# Mutating a minibinder against a Sphingobacterium nuclease domain

The target is a Staphylococcus nuclease (SNase) domain from Sphingobacterium.

Target sequence: MSNVVRDSLFRVIKVIDGDTFWVEGRGRRFKVRFIGVDAPEIRNSQYKKKGYFASEAREFVRRLCEGKFVRLEYDVQSTDRYQRDLAYVYLEDGLFLNAALLQGGYAVVATFPPNVRYVDYFLELQRKARRKRNGLWAQ

Starting binder sequence: MSDLERFLRYRLNDEAENIYYIAKRLKDEEAIKLAKELAKAIKKKDFEKAEEIMKKLIEHYKGKKDTYIVKALESFQEYLEEYRRAKR

Co-folded model of the target and the binder:
Amino acid sequence: MSNVVRDSLFRVIKVIDGDTFWVEGRGRRFKVRFIGVDAPEIRNSQYKKKGYFASEAREFVRRLCEGKFVRLEYDVQSTDRYQRDLAYVYLEDGLFLNAALLQGGYAVVATFPPNVRYVDYFLELQRKARRKRNGLWAQ
Amino acid sequence: MSDLERFLRYRLNDEAENIYYIAKRLKDEEAIKLAKELAKAIKKKDFEKAEEIMKKLIEHYKGKKDTYIVKALESFQEYLEEYRRAKR
């Protein structure tokens, strides 16, 4: 049983894509990049073309989070060079968003040290999603 | 090229760069060199060479436990297997 600090909750203002959103709380507005996962990107290239499953991943996050409150759990490195907060994201009901993305096949594992707290768990979730052909694995 | 095949091709490139970053953080000169060769092989679509290099990286870390580069290599292997399946 862990203590959750209520004033660490942040309201999700705008979902950008399947692994990034804007949040607001405690007088701050900032981007959060979800640790350990990588959702298909709309502009992974310079010539705009829909990334495979990118709209689906964004909509999954939007339906769960937009306008709602989330808890952010940080790992060793709290921000990246682009000034985004790096976090594990939990919904108010306890849903572990990073894990749910992998389970549903909306993202793949992306391991970037030193932020490796859940890497074994995430790999297990991805392997299961691949075996079930969930989401982006459904070909 | 299928959508999954295209996605996996980008994922393979990103993972090769991730492996390089991890090797740099570990200050592991052998792994840095191999990771650069891996990235080149992927860009050339030389997947047999990529597998050779990946095996060298895995062997390089044999007997070392809890290294995070091994986890990245496991992901790379899974993506390469899936990419080959998608091409068939």

Every structure and binding outcome here comes from computation rather than experiment.

## Round 1: leucine 8 to phenylalanine

The variant with leucine 8 mutated to phenylalanine is predicted to engage the target far less strongly than the parent sequence, the best design so far. Leu8, in the binder's helix 1, only grazes the target's Trp137, and with Phe8 the complex cannot be modelled reliably. The rigid ring may be too bulky here, though so faint a contact says little about the cause. Leu8 stays.

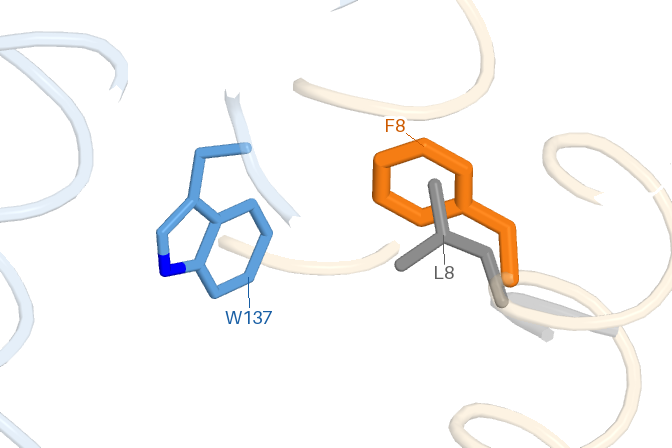
Leucine 8 to phenylalanine, overlaid on the parent's pose near Trp137, with the old side chain gray, the new one orange and target residues blue. Each close-up shows one of several predicted models, with close polar atoms joined by dashes; only those that persist from model to model count as bonds in the text.

## Round 2: phenylalanine 7 to leucine

When phenylalanine 7 becomes leucine, binding is predicted to weaken. Phe7, in helix 1, rests against the target's Pro40, Val108 and Leu136, while the variant has no dependable pose. Leucine is also hydrophobic, but it is smaller and probably cannot cover this nonpolar patch as a broad ring does. Phe7 is retained.

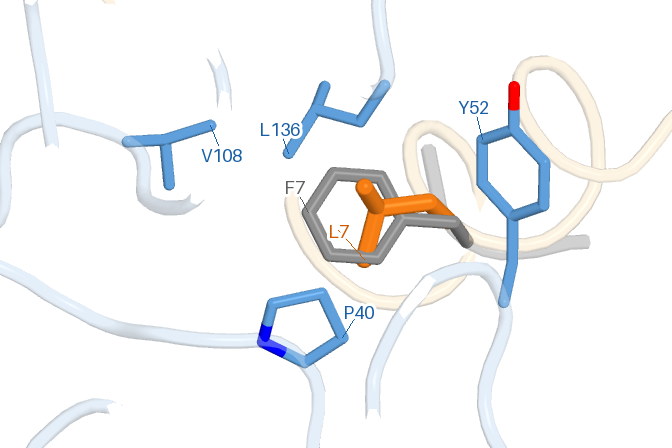
Phenylalanine 7 to leucine, overlaid on the parent's pose beside the target's Pro40, Tyr52, Val108 and Leu136.

## Round 3: leucine 4 to glutamine

For leucine 4 to glutamine, we'd expect much weaker binding than the parent's. Leu4 lies near the start of helix 1, against the target's Tyr52 and Gln139. With Gln4, the binder's placement becomes uncertain. An amide gives up hydrogen bonds to water when buried, so this site likely needs a hydrophobic side chain. The mutation is dropped.

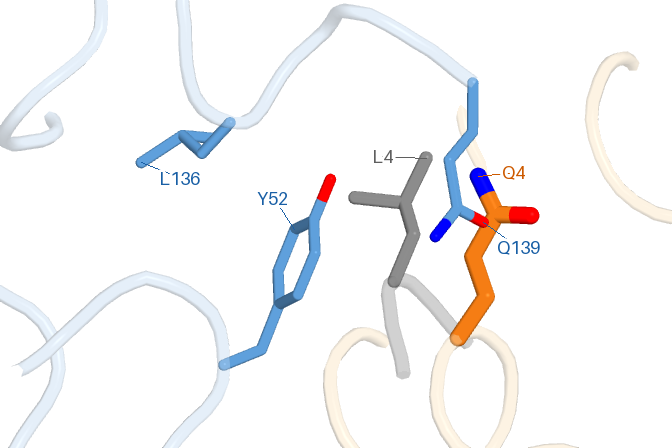
Leucine 4 to glutamine, overlaid on the parent's pose beside the target's Tyr52, Leu136 and Gln139.

## Round 4: asparagine 18 to arginine

In the asparagine 18 to arginine variant, the modelled association is stronger than in the parent. Asn18, in helix 1, hydrogen-bonds to the backbone of the target's Thr111 and touches Phe112. Arg18 gives up that hydrogen bond but keeps Phe112, adds packing against Ala110 and forms a salt bridge with Asp38.

Arginine seems to fit because its long stem can lie on nonpolar surface while its positive tip reaches the acid. Elsewhere, the binder's Asp14 pairs with the target's Lys48, and binder Asp3 gains a backbone hydrogen bond with target Gln139. This variant becomes the parent sequence.

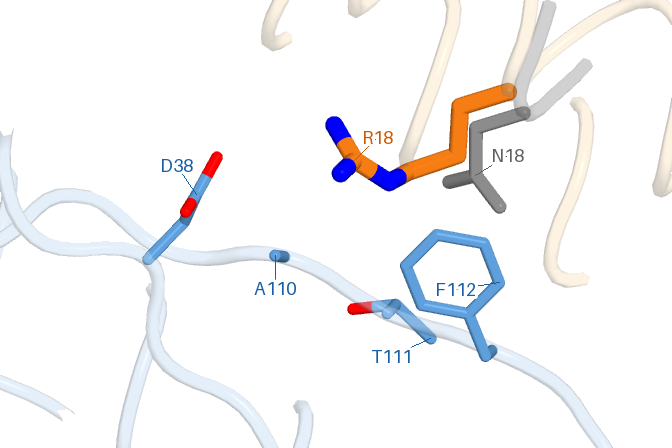
Asparagine 18 to arginine, with the target's Asp38, Ala110, Thr111 and Phe112.

## Round 5: phenylalanine 7 to arginine

The phenylalanine 7 to arginine variant is predicted to hold the target far less firmly than the parent does. Phe7 now contacts the target's Tyr52 as well as Pro40, Val108 and Leu136, whereas Arg7 yields no trustworthy pose. Placing a charge on this largely nonpolar patch is probably costly. Together with the leucine result, this suggests that both size and hydrophobicity matter, and Phe7 stays.

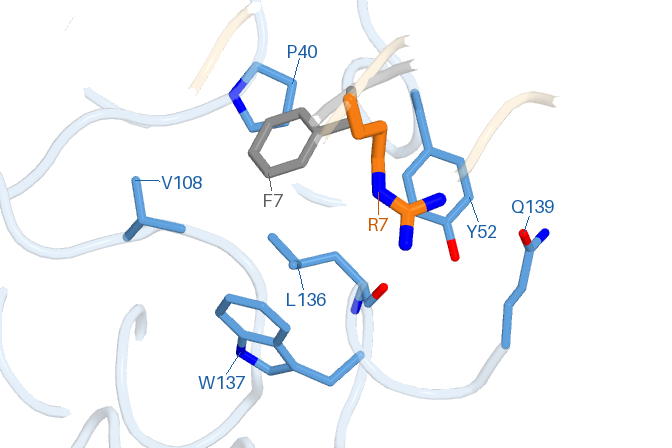
Phenylalanine 7 to arginine, overlaid on the parent's pose among target residues including Pro40, Tyr52, Val108 and Leu136.

## Round 6: glutamate 78 to valine

With glutamate 78 changed to valine, the computed grip on the target weakens. Glu78, in helix 4, forms salt bridges with the target's Arg127 and Arg130, while Val78 merely touches Arg130. The binder's Glu81 picks up a bridge to that arginine, but contacts along helix 1, including the Asp14 bridge, disappear. Losing an acid opposite a basic surface is the likely problem, and Glu78 is kept.

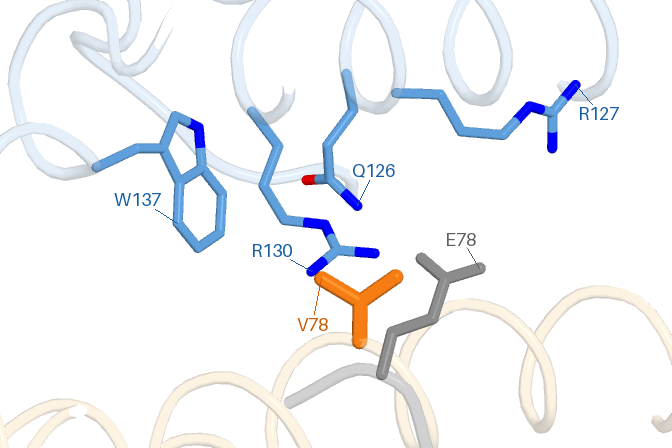
Glutamate 78 to valine, with the target's Gln126, Arg127, Arg130 and Trp137.

## Round 7: arginine 11 to leucine

For arginine 11 to leucine, we'd expect tighter binding than the parent's. Arg11, in helix 1, makes a salt bridge with the target's Asp38 and leans on Val108. Leu11 keeps only the Val108 contact, and a few interactions elsewhere also vanish.

A shorter list of contacts can still make a better design. The binder's Arg18 already pairs with Asp38, so Arg11's charge may be dispensable, while leucine may suit the neighbouring valine better. Leu11 joins the parent sequence.

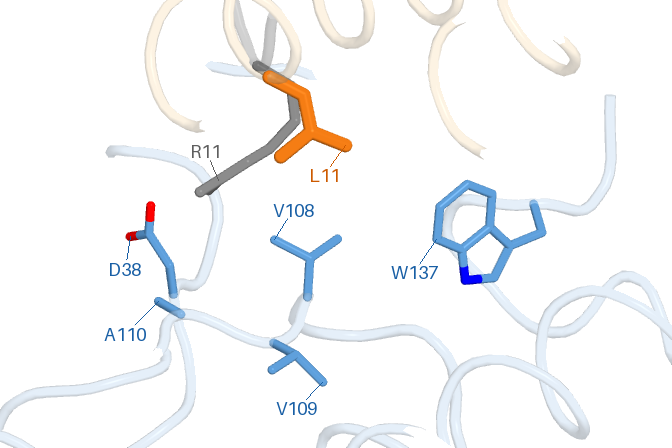
Arginine 11 to leucine, with target residues including Asp38, Val108 and Trp137.

## Round 8: aspartate 3 to isoleucine

In the aspartate 3 to isoleucine variant, the predicted association is weaker than in the parent. Asp3 touches the target's Tyr52, whereas Ile3 touches Gln139. The binder's Tyr10 gains a hydrogen bond to target Asp38, but binder Phe7 loses target Tyr52 and binder Arg18 loses target Phe112. Aspartate often stabilizes the start of a helix, so replacing it may shift how helix 1 sits. Asp3 remains.

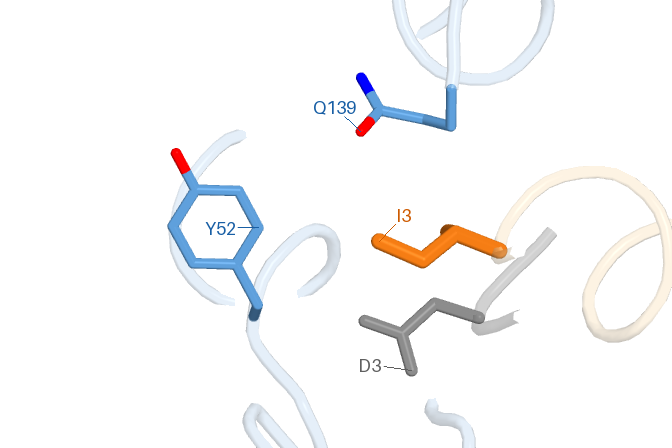
Aspartate 3 to isoleucine, with the target's Tyr52 and Gln139.

## Round 9: glutamate 78 to methionine

The glutamate 78 to methionine variant is modelled as engaging the target less strongly than the parent. Met78 packs against the target's Gln126, Arg130 and Trp137, but cannot replace Glu78's salt bridges to Arg127 and Arg130. The binder's Tyr79 also loses its hydrogen bond to target Gln126. Both a short and a long nonpolar side chain fall behind here, which points to charge as the useful feature. Glu78 stays.

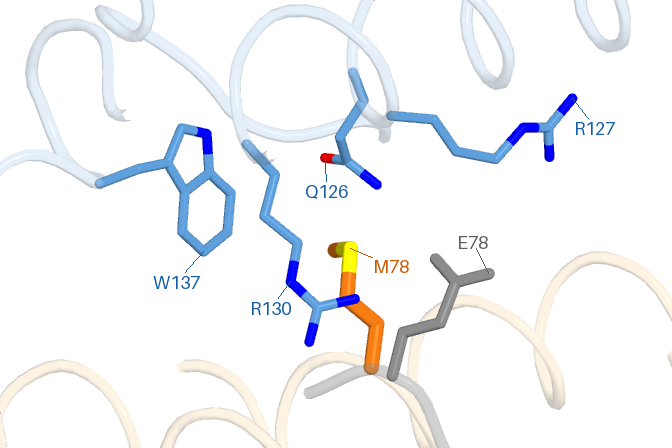
Glutamate 78 to methionine, with the target's Gln126, Arg127, Arg130 and Trp137.

## Round 10: serine 75 to asparagine

When serine 75 becomes asparagine, binding is predicted to strengthen. Ser75, in helix 4, scarcely reaches the target's Leu123. Asn75 packs against it and hydrogen-bonds to Gln126, which the binder's Tyr79 now rests against too. The longer side chain appears to fill a gap while finding a polar partner, outweighing a lost salt bridge between binder Glu74 and target Arg127. Asn75 is carried forward.

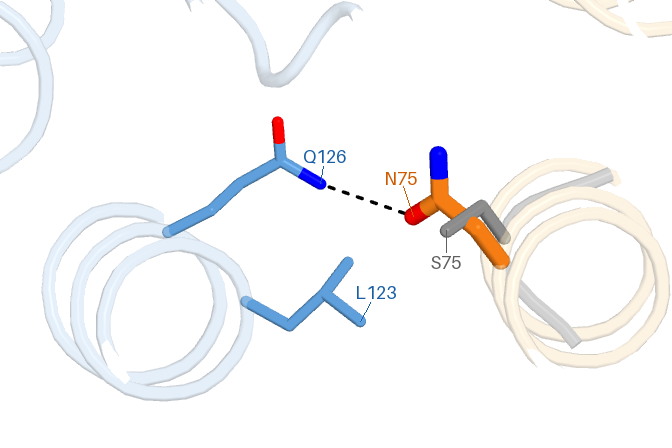
Serine 75 to asparagine, with the target's Leu123 and Gln126.

## Round 11: glycine 63 to alanine

For glycine 63 to alanine, we'd expect stronger binding than the parent's. Neither residue, in helix 3, makes lasting contact with the target, so direct interactions cannot explain the gain. Alanine favors helices more than glycine does and may steady the fold.

The interface does shift: the binder's Ile22 meets target Phe112, binder Ala72 meets target Thr111, and binder Tyr79 hydrogen-bonds to the backbone of target Val109. Some packing by binder residues 18, 21 and 25 is lost. Ala63 enters the parent sequence.

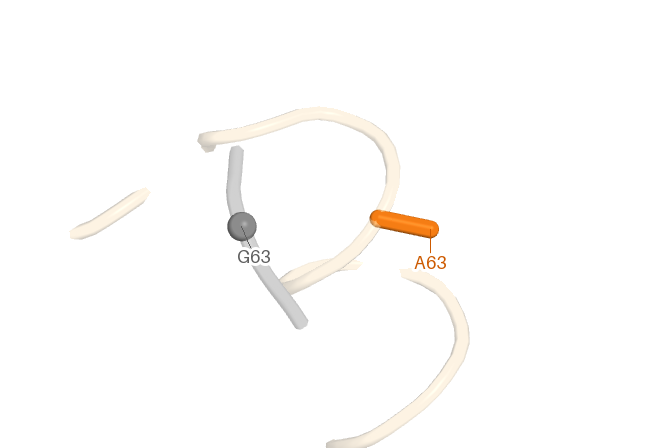
Glycine 63 to alanine, with the old binder overlaid on the new pose and no target residue near enough to draw.

## Round 12: alanine 72 to leucine

In the alanine 72 to leucine variant, the computed association is weaker than in the parent. Both side chains, in helix 4, touch the target's Thr111, and the variant even adds packing elsewhere. The contacts don't explain the decline, though leucine may crowd a space that a methyl group already fills. Ala72 is kept.

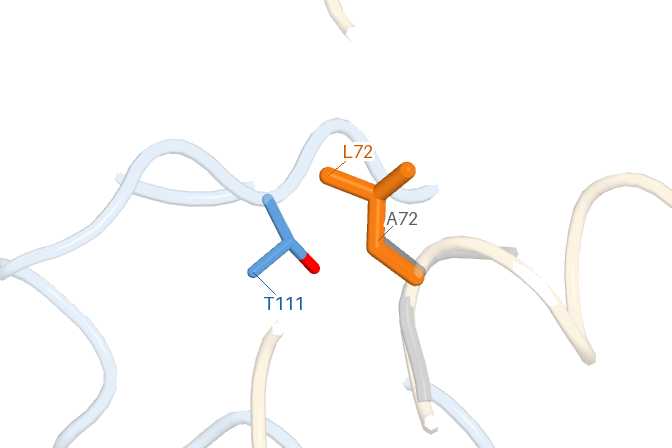
Alanine 72 to leucine, with the target's Thr111.

## Round 13: arginine 25 to tyrosine

The arginine 25 to tyrosine variant is predicted to engage the target less strongly than the parent. Arg25, late in helix 1, lies against the target's Phe112 and hydrogen-bonds to the backbone of Pro113. Tyr25 instead packs against Pro113 and Pro114, and neighbouring contacts rearrange. Aromatic rings often sit well on prolines, but here that apparently fails to repay the lost interactions. Arg25 remains.

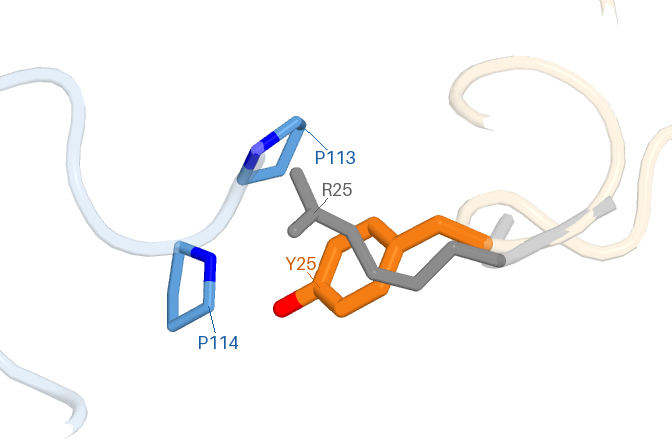
Arginine 25 to tyrosine, with the old binder overlaid on the new pose beside the target's Pro113 and Pro114.

## Round 14: arginine 18 to asparagine

With arginine 18 returned to asparagine, predicted binding weakens. Asn18 keeps the target's Phe112 but loses Ala110 and the Asp38 salt bridge, and the binder's Ile22 slips off target Phe112 and Pro113. With leucine at binder position 11, Asp38 now lacks either arginine partner and lies near the binder's acidic Asp14 and Glu15. This supports the value of a positive charge here, and Arg18 stays.

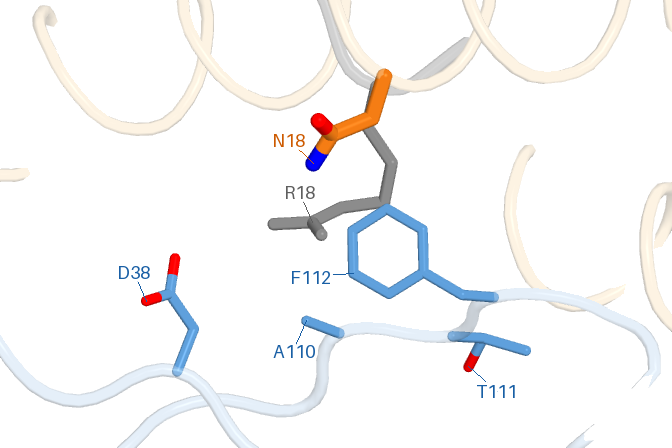
Arginine 18 to asparagine, with the target's Asp38, Ala110, Thr111 and Phe112.

## Round 15: arginine 84 to methionine

For arginine 84 to methionine, we'd expect binding on par with the parent's. Neither side chain, late in helix 4, makes sustained contact with the target, which probably explains why removing the charge matters little. The parent sequence is unchanged.

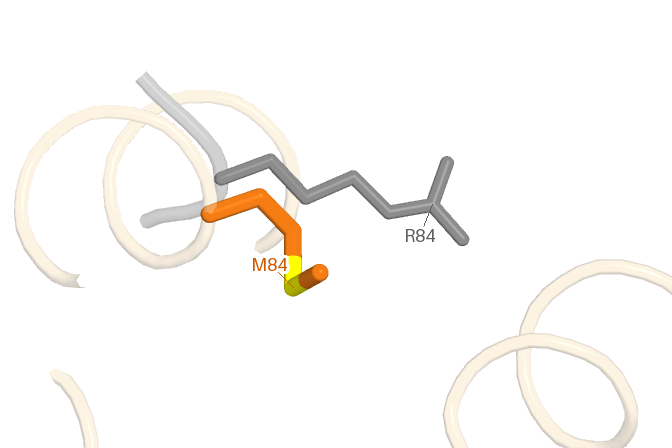
Arginine 84 to methionine, with no target residue near enough to draw.

## Round 16: isoleucine 69 to methionine

In the isoleucine 69 to methionine variant, the modelled association is about as strong as in the parent. Ile69, in helix 4, just brushes the target's Pro113, while the longer Met69 packs against it. The extra contact may be offset by the cost of immobilizing a flexible side chain. Ile69 is retained.

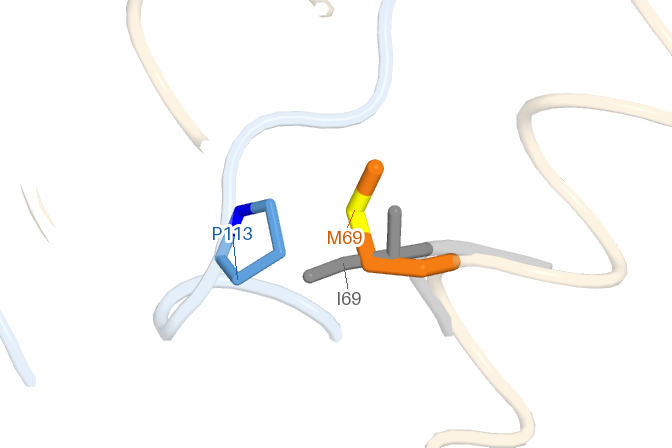
Isoleucine 69 to methionine, with the target's Pro113.

## Round 17: leucine 4 to phenylalanine

The leucine 4 to phenylalanine variant is predicted to engage the target about as strongly as the parent. Leu4 now touches the target's Leu136 and Gln139, and Phe4 trades Leu136 for Trp137. Set beside the glutamine result, this suggests that hydrophobicity matters more here than exact shape. Leu4 stays.

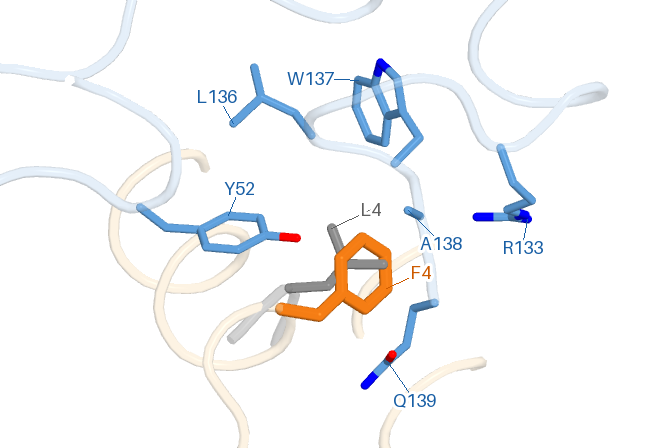
Leucine 4 to phenylalanine, with target residues including Leu136, Trp137 and Gln139.

## What the target wants from a binder

The best design carries arginine 11 to leucine, asparagine 18 to arginine, glycine 63 to alanine and serine 75 to asparagine. Its interface is confidently modelled, and its predicted binding is far stronger than the starting binder's.

Final binder sequence: MSDLERFLRYLLNDEAERIYYIAKRLKDEEAIKLAKELAKAIKKKDFEKAEEIMKKLIEHYKAKKDTYIVKALENFQEYLEEYRRAKR

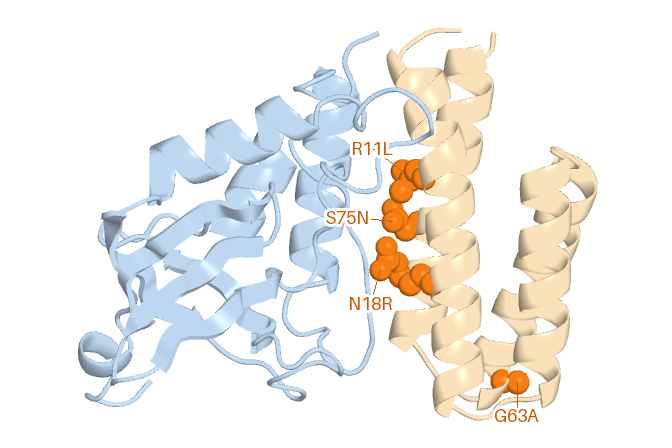
The final complex, with the target pale blue, the binder pale orange and side chains that differ from the start shown as orange spheres.

On binder helix 1, the predictions favor leucine or phenylalanine at 4, phenylalanine at 7 and leucine at 11, covering the target's patch around Pro40, Tyr52, Val108 and Leu136. Further along, they favor arginine at 18 to pair with target Asp38, and at 25 to reach the backbone of target Pro113.

On helix 4, they favor a small residue at 72, asparagine at 75 for the target's Gln126, and glutamate at 78 for its Arg127 and Arg130. The binder's Tyr79 hydrogen-bonds to target Val109 and Gln126, and binder Glu82 pairs with target Arg130 and Arg133, although neither is tested by mutation. Away from the interface, alanine is preferred to glycine at 63.

The predictions argue against polar or charged replacements at binder positions 4 and 7, a smaller side chain at 7, extra bulk at 8 or 72, and swapping Asp3 or Glu78 for a hydrophobic residue.